Client: Which surface does my minibinder cover on its target, D-lactate dehydratase from leotiomyceta?

The target sequence is MPSKIDKLLKPSDVNWKDYGIFFASAGHASLIDYPEAKGLQQLAEQIYDGNKGILSAVCHGGAIFPGIIDPQTKKPIISGKRVTGFTTKGEEEEGVLDTIKSWNRPTIEASAKDAGATYVSPPGPWDSFAITDGRVVTGANPASAHKTAEEVVKAFDGLA

The starting binder is MVVFEYRTRRGRRRALAFEERDDDNVIVLAPKDPDGPYLVSVGNGERLRELSAEELRRLAELAS

In silico complex, binder last:
């Protein structure tokens, strides 16, 4: 019989044709987890490319992007796009940059650049800041969450 | 369509109302039909659970 969390799905169980938005909100621990989330990466690709949906992230959620590979180009779907995310300066100010280095993981800035994207910094690390590049919508930090969500909804409404 | 932010009972920032001590990571998949079910990540693993649009809106109100 079901547990307290009834019916859990794996990403491969999801009918991606029903979904139009993939939105990742995360803290710095996602730098470990999201690069390894191959099922979620594939699902995100299916929603973005197969369903012409919106791919989005705020804060550290963009750690999932480099592994989302365009099957035609064989490059990350963010390659050639402008994205933002949690700043390296913000990691220093929170005192977690050395921890991130100990994980042997790139920062969000570095991971975006390594994936072939243009990283766009907010004016300050804690300013509300979101950018849209086509069907990719990103926000920098927790103060950006509402602005990012508004941009996601706007981009989705524009697809109709 | 709106992404929800709220605090858990332990003051952690979450996009959904579920109690996880060790996970502040949330992925939301929003349906093309705005009244269709949402999918939300659960825990550290690659697992998703279904929430109705009504349920999600109610959770946002309780978190306000």
């Amino acid at each position: 019989m079901p547990s307290k969390i009834d019916k859990l799905l794996k990403p491969s169980d999801v009918n991606w044709k029903d979904y139009g938005i993939f939105f990742a909100s995360a803290g710095h621990a996602s730098l470990i987890d999201y690069p390894e989330a191959k099922g979620l990466q594939q699902l995100a690709e299916q929603i973005y490319d197969g369903n012409k949906g919106i791919l989005s992230a705020v804060c550290h959620g963009g750690a999932i992007f480099p592994g989302i590979i365009d099957p035609q180009t064989k490059k990350p779907i963010i390659s050639g796009k402008r994205v933002t995310g949690f700043t390296t300066k913000g990691e220093e100010e929170e005192g977690v940059l050395d921890t991130i280095k100990s994980w042997n993981r790139p920062t969000i800035e570095a991971s975006a650049k390594d994936a072939g994207a243009t990283y766009v910094s907010p004016p300050g690390p804690w300013d509300s800041f979101a950018i849209t590049d086509g069907r990719v919508v990103t926000g920098a930090n927790p103060a950006s969450a509402h602005k990012t969500a508004e941009e996601v909804v706007k981009a989705f409404d524009g697809l109709a | 369509m709106v992404v929800f932010e709220y605090r858990t009972r332990r003051g952690r920032r979450r996009a959904l109302a579920f109690e996880e001590r060790d996970d502040d990571n949330v992925i939301v998949l929003a349906p093309k039909d705005p009244d269709g079910p949402y999918l939300v990540s659960v825990g550290n693993g690659e697992r998703l659970r279904e929430l109705s649009a009504e349920e999600l809106r109610r959770l946002a109100e309780l978190a306000s």

Consultant: It covers a largely hydrophobic stretch of strands and neighboring helices. The binder's third strand pairs with the target's backbone from Gly20 to Ser25, and its fifth pairs with target Leu9. Every complex here is a model, and every binding outcome a prediction drawn from it.

Client: With the starting binder as our working design, does leucine 16 to phenylalanine leave the target bound more firmly?

Consultant: No, just as firmly, by prediction. Leu16, on the binder's second strand, has no steady contact. The larger ring reaches target Phe23 and Val152, but without evident benefit.

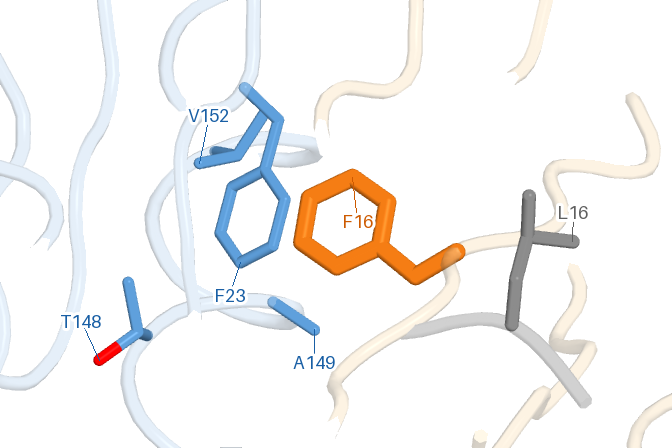
Leucine 16 to phenylalanine near target Phe23 and Val152, with the old side chain gray, the new one orange and target residues blue. Dashes in these pictures mark polar contacts in a single prediction; only those that persist from model to model count as bonds in the text.

Client: Does alanine 30 to aspartate, with glutamate 46 to alanine, give better affinity?

Consultant: No, far poorer predicted affinity, and the mutant has no reliable pose. Binder Ala30 lies against target Ile21 within the strand pairing, while loop residue Glu46 hydrogen-bonds to the backbone of target Gly39 and Leu40. Burying a charge at 30 could be costly, as could losing those bonds; the two aren't separated here.

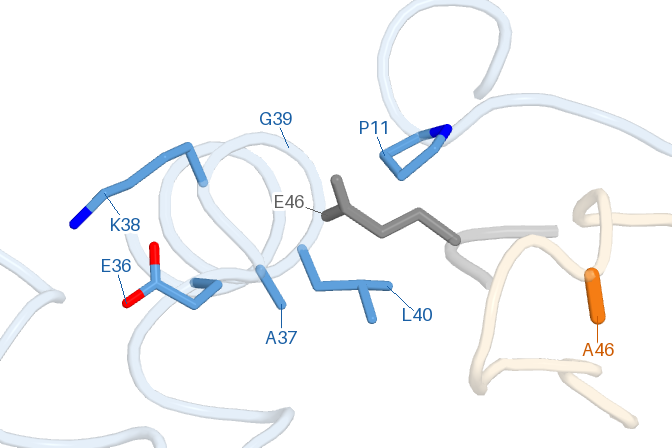
Glutamate 46 to alanine, overlaid on the earlier pose near target Pro11, Gly39 and Leu40.

Client: Would valine 3 to glycine, with glutamate 5 to glutamine, tighten or loosen the grip?

Consultant: Neither, the prediction suggests. On the binder's first strand, Val3 only grazes target Phe23 and Ala149, and Glu5 has no steady contact. Neither replacement engages the target, so little seems at stake.

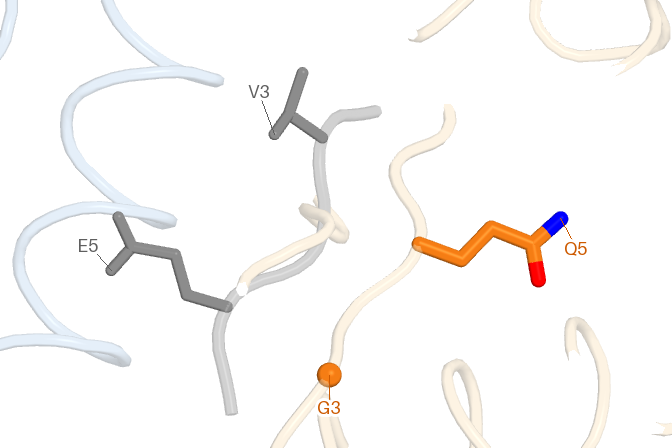
Valine 3 to glycine and glutamate 5 to glutamine, with no target residue close enough to draw.

Client: I'm curious whether lysine 32 to arginine makes the binding firmer.

Consultant: No, it is modeled as equally firm. This binder loop position keeps its backbone pairing with target Asp18. Arginine trades lysine's packing against target Asp18, Tyr19 and Asn51 for a hydrogen bond to Asn51's backbone, apparently an even exchange.

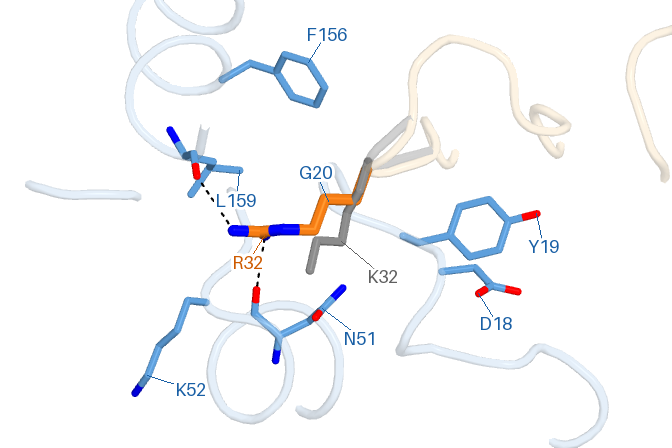
Lysine 32 to arginine near target Asp18, Tyr19 and Asn51.

Client: Does affinity improve with glutamate 5 to aspartate and leucine 29 to isoleucine?

Consultant: No, predicted affinity is about equal. Binder position 5 still makes no steady contact. On the third strand, Ile29 keeps leucine's contacts with target Tyr19, Phe22 and Leu43 but loses Ile47. This greasy patch seems to accept either shape.

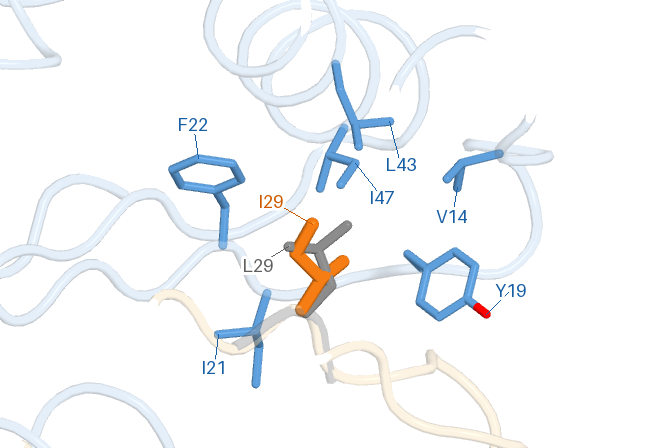
Leucine 29 to isoleucine among target Tyr19, Phe22, Leu43 and Ile47.

Client: Would methionine 1 to leucine, with arginine 13 to lysine, change the grip?

Consultant: Probably not, going by the prediction. These binder positions, at the chain's start and on the second strand, have no lasting target contact before or after.

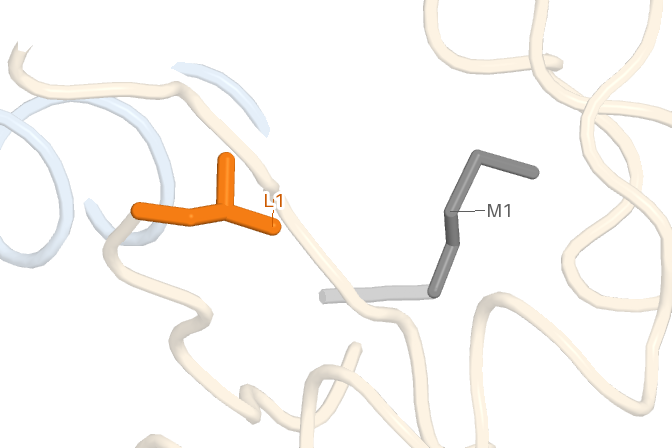
Methionine 1 to leucine, with no target residue near enough to show.

Client: Does tyrosine 6 to leucine hold the target more firmly than the working design does?

Consultant: Yes, more firmly in the prediction. Tyr6, on the binder's first strand, has no steady contact, whereas leucine nestles against Ala149, Glu150 and Val153 on a target helix. Binder Phe4 also gains contact with target Ala145 and His146, and binder Arg9 gains a backbone hydrogen bond to target Asp157. I infer that the smaller aliphatic side chain lets the whole strand settle along the helix. This mutant becomes the working design.

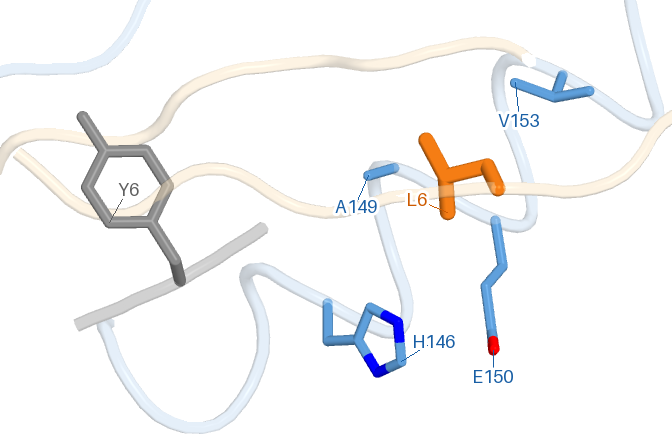
Tyrosine 6 to leucine beside target Ala149, Glu150 and Val153.

Client: Does glutamate 5 to leucine, with arginine 9 to asparagine, give better affinity?

Consultant: No, far poorer computed affinity. Binder Leu5 only brushes target Ala149 and Val153, while Asn9 loses all of arginine's hydrogen bonding and packing with target Asp157. Binder Phe4 and Leu6 also shed helix contacts. A short, neutral residue may fail to anchor the loop, or Leu5 may shift the strand.

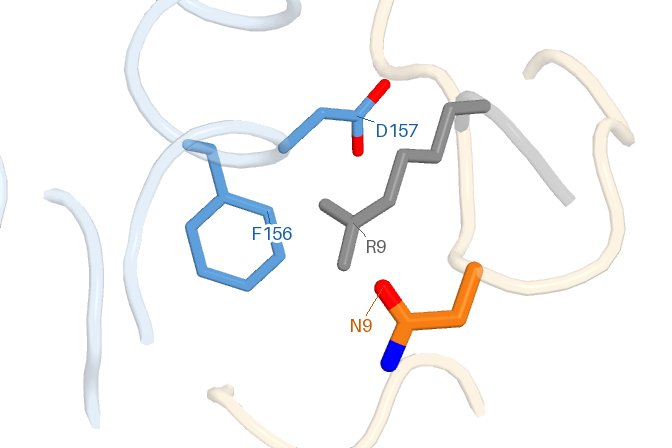
Arginine 9 to asparagine near target Phe156 and Asp157.

Client: Would arginine 14 to isoleucine, with leucine 29 to isoleucine, tighten or loosen the grip?

Consultant: Tighten it, by prediction. On the binder's second strand, Ile14 keeps arginine's contacts with target Val153 and Phe156 and adds Ile21, putting a nonpolar side chain among nonpolar neighbors. Binder Ile29 retains target Tyr19 and Phe22 but loses Leu43 and Ile47. Its earlier neutral showing points toward Ile14, though neither substitution is isolated. Both join the working design.

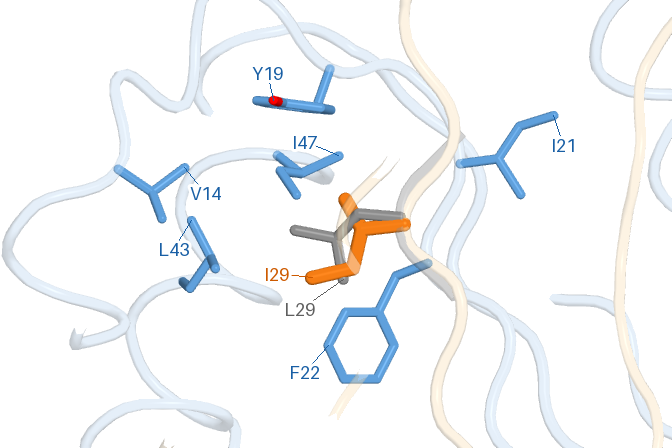
Leucine 29 to isoleucine near target Tyr19, Phe22, Leu43 and Ile47.

Client: I wonder whether lysine 32 to arginine, with proline 37 to lysine, binds the target more firmly.

Consultant: No, just as firmly in the model. Binder Arg32 again keeps the backbone pairing with target Asp18 and bonds to target Asn51's backbone. Binder loop position 37 only skims target Tyr19 with either residue, so probably contributes little.

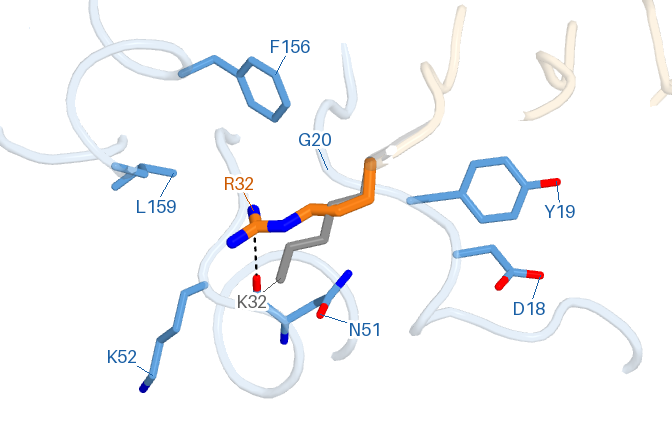
Lysine 32 to arginine beside target Asp18, Tyr19 and Asn51.

Client: Does proline 31 to leucine give better affinity?

Consultant: No, poorer predicted affinity. Pro31 ends the binder's third strand against target Tyr19. Leucine keeps that contact and adds target Asp18, so the contacts don't explain the loss. Proline's rigid ring may hold the backbone in shape for pairing.

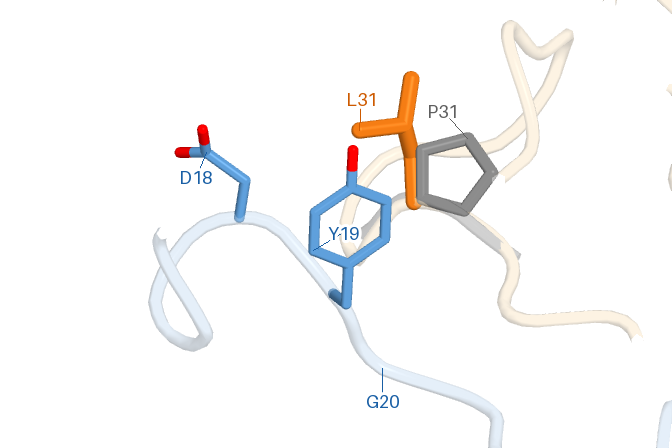
Proline 31 to leucine near target Asp18 and Tyr19.

Client: Would arginine 12 to lysine tighten or loosen the grip?

Consultant: Neither is expected. Arg12, on the binder's second strand, makes only glancing contact with target Phe156. Lysine keeps the charge and gives up that apparently dispensable touch.

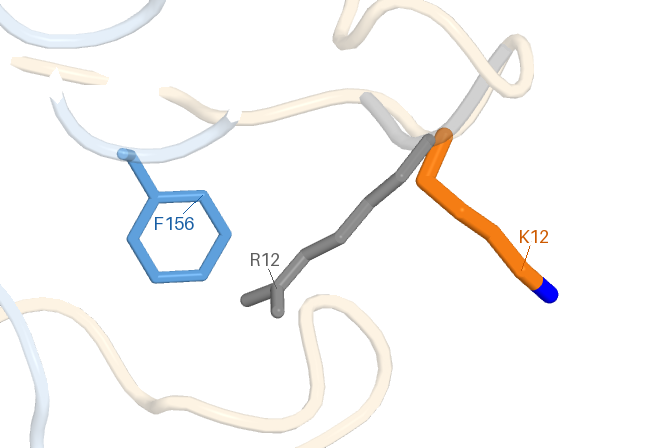
Arginine 12 to lysine near target Phe156.

Client: Is the target held more firmly with arginine 9 to lysine and arginine 47 to serine?

Consultant: No, the predicted hold is about the same. Binder Lys9 loses arginine's salt bridge to target Asp157 but keeps the packing and backbone hydrogen bond, which may matter more. On the binder's fifth strand, Ser47 gives up contact with target Lys10 and just grazes Leu9.

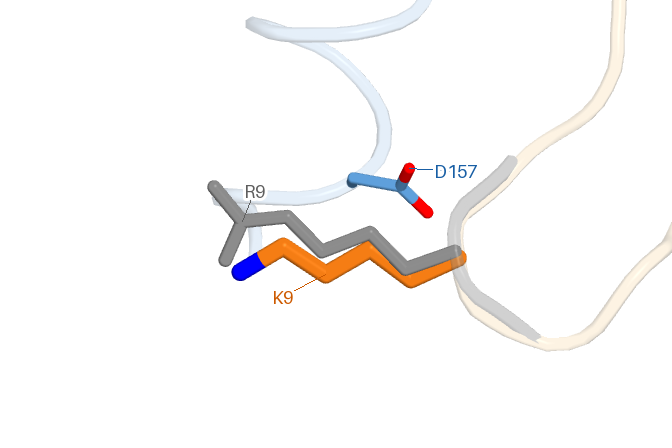
Arginine 9 to lysine beside target Asp157.

Client: Does phenylalanine 4 to isoleucine, with aspartate 22 to proline, improve affinity?

Consultant: No, computed affinity is about equal. Binder Ile4 covers the same target residues, Ala145, His146 and Ala149, so an aromatic ring seems unnecessary. Binder Pro22 preserves its loop's backbone bond with target His28, losing the packing there but removing a negative charge near target Glu94.

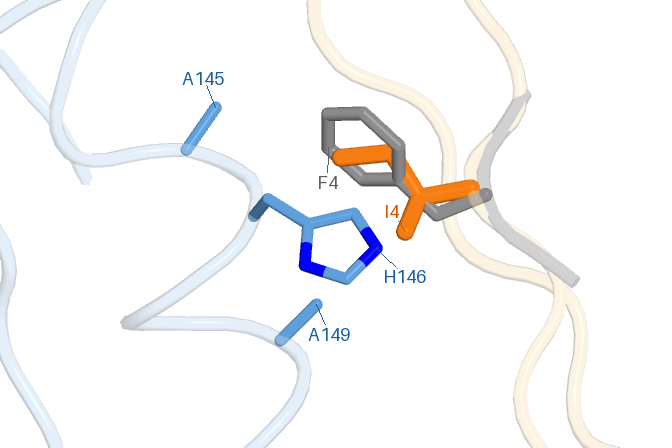
Phenylalanine 4 to isoleucine against target Ala145, His146 and Ala149.

Client: What would phenylalanine 4 to glutamate, with phenylalanine 18 to lysine, do to the grip?

Consultant: Loosen it, the prediction says. Binder Glu4 hydrogen-bonds to target His146 but leaves both neighboring alanines. Phe18, on the binder's second strand, contacts target Ser25, Val58, Cys59, Pro142 and Ala145; lysine retains only Ala145. Both substitutions put charge on largely nonpolar surface, so either could be responsible.

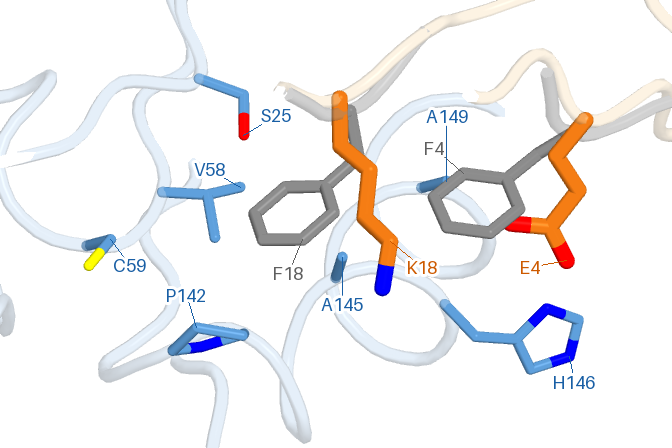
Phenylalanine 18 to lysine and phenylalanine 4 to glutamate near target Val58, Pro142, Ala145 and His146.

Client: I'm curious whether tyrosine 38 to glutamate, with arginine 49 to tyrosine, leaves the target bound more firmly.

Consultant: No, far less firmly by prediction. On the binder's fourth strand, Glu38 loses a faint contact with target Tyr19. On the fifth, Tyr49 keeps target Leu8 and adds Lys4, while binder Leu48 loses target Leu40. These modest shifts hardly explain so large a drop; the binder's own fold might be disturbed.

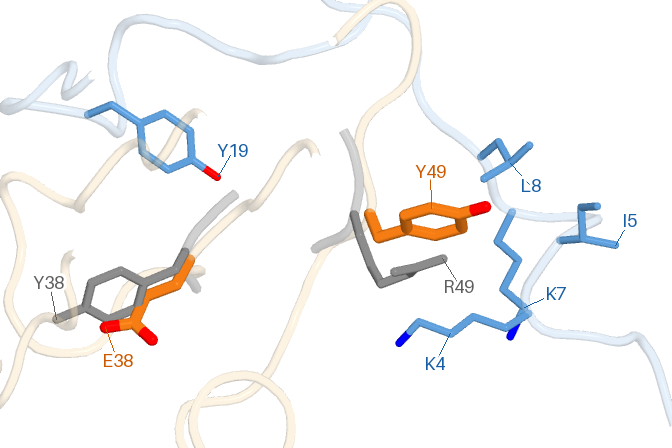
Arginine 49 to tyrosine and tyrosine 38 to glutamate near target Lys4, Leu8 and Tyr19.

Client: Does asparagine 44 to serine give better affinity?

Consultant: No, about equal predicted affinity. In this binder loop, serine still touches target Asp33 but loses asparagine's hydrogen bond to it. That bond may add little, since water can compete for such partners.

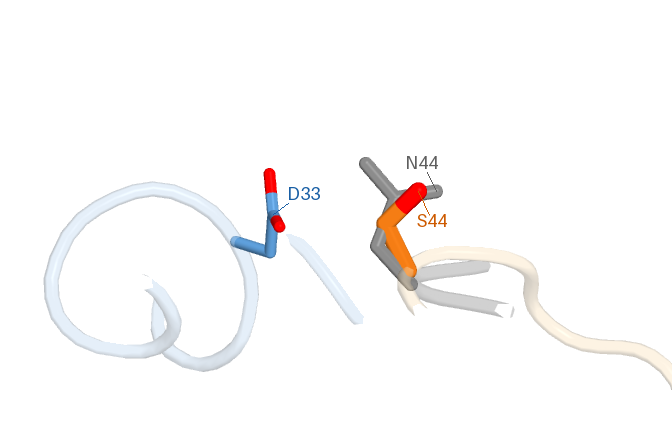
Asparagine 44 to serine beside target Asp33.

Client: Would aspartate 33 to glutamate, with glutamate 46 to leucine, tighten or loosen the grip?

Consultant: Likely neither, in the model. Binder position 33 stays at the fringe of target Asp18. Binder Leu46 forfeits glutamate's hydrogen bonds to the backbone of target Lys38 and Gly39, and only brushes target Leu9, Lys10 and Pro11. That tolerance makes Asp30 the likelier culprit in the earlier mutant carrying Ala46, though it isn't proof.

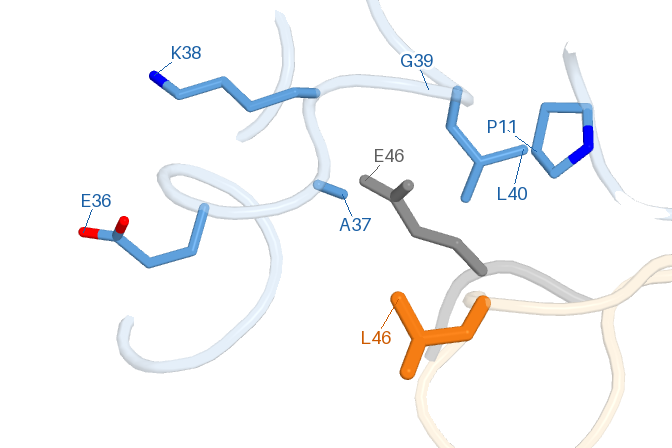
Glutamate 46 to leucine near target Pro11, Lys38 and Gly39.

Client: Does arginine 12 to methionine hold the target more firmly?

Consultant: No, just as firmly, as predicted. Binder Met12 rests against target Phe156, which arginine merely grazes. With lysine also making no difference, this position seems to have little influence.

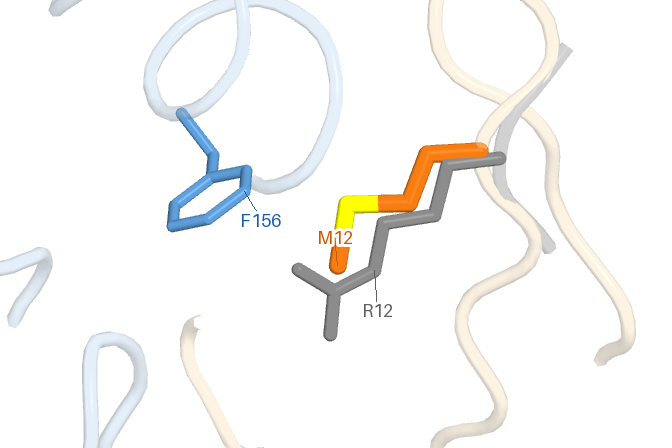
Arginine 12 to methionine beside target Phe156.

Client: Which design comes out best overall?

Consultant: The working design carrying tyrosine 6 to leucine, arginine 14 to isoleucine and leucine 29 to isoleucine. It is predicted to bind far better than the start, with a confidently modeled interface.

Its sequence is MVVFELRTRRGRRIALAFEERDDDNVIVIAPKDPDGPYLVSVGNGERLRELSAEELRRLAELAS

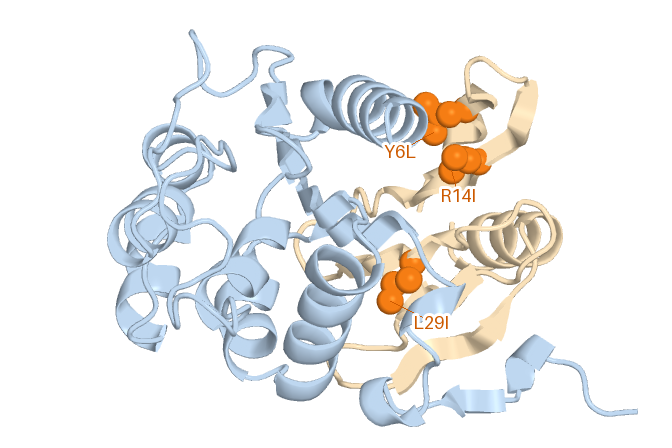
The whole final complex, with the target pale blue, the binder pale orange and side chains that differ from the start as orange spheres.

Client: So what does this target want from a binder?

Consultant: The predictions favor backbone pairing flanked by well-fitted hydrophobic side chains. Binder Val26, Val28 and Ala30 pair with the target's strand, Lys32 with its Asp18, and Leu48 with its Leu9. Binder Ile27 and either leucine or isoleucine at 29 cover target Phe22, with proline preferred at 31.

Along the target helix from Ala145 to Asp157, they favor phenylalanine or isoleucine at binder position 4, leucine at 6, probably isoleucine at 14, and arginine or lysine at 9. Binder Phe18 is worth keeping against target Val58 and Pro142.

They argue against leucine at binder position 31 and, with less certainty because these substitutions come in pairs, against charge at 4, 18 or 30, asparagine at 9 with leucine at 5, and glutamate at 38 with tyrosine at 49. Binder positions 12, 44 and 47 look forgiving, and an extra contact alone doesn't ensure better predicted binding.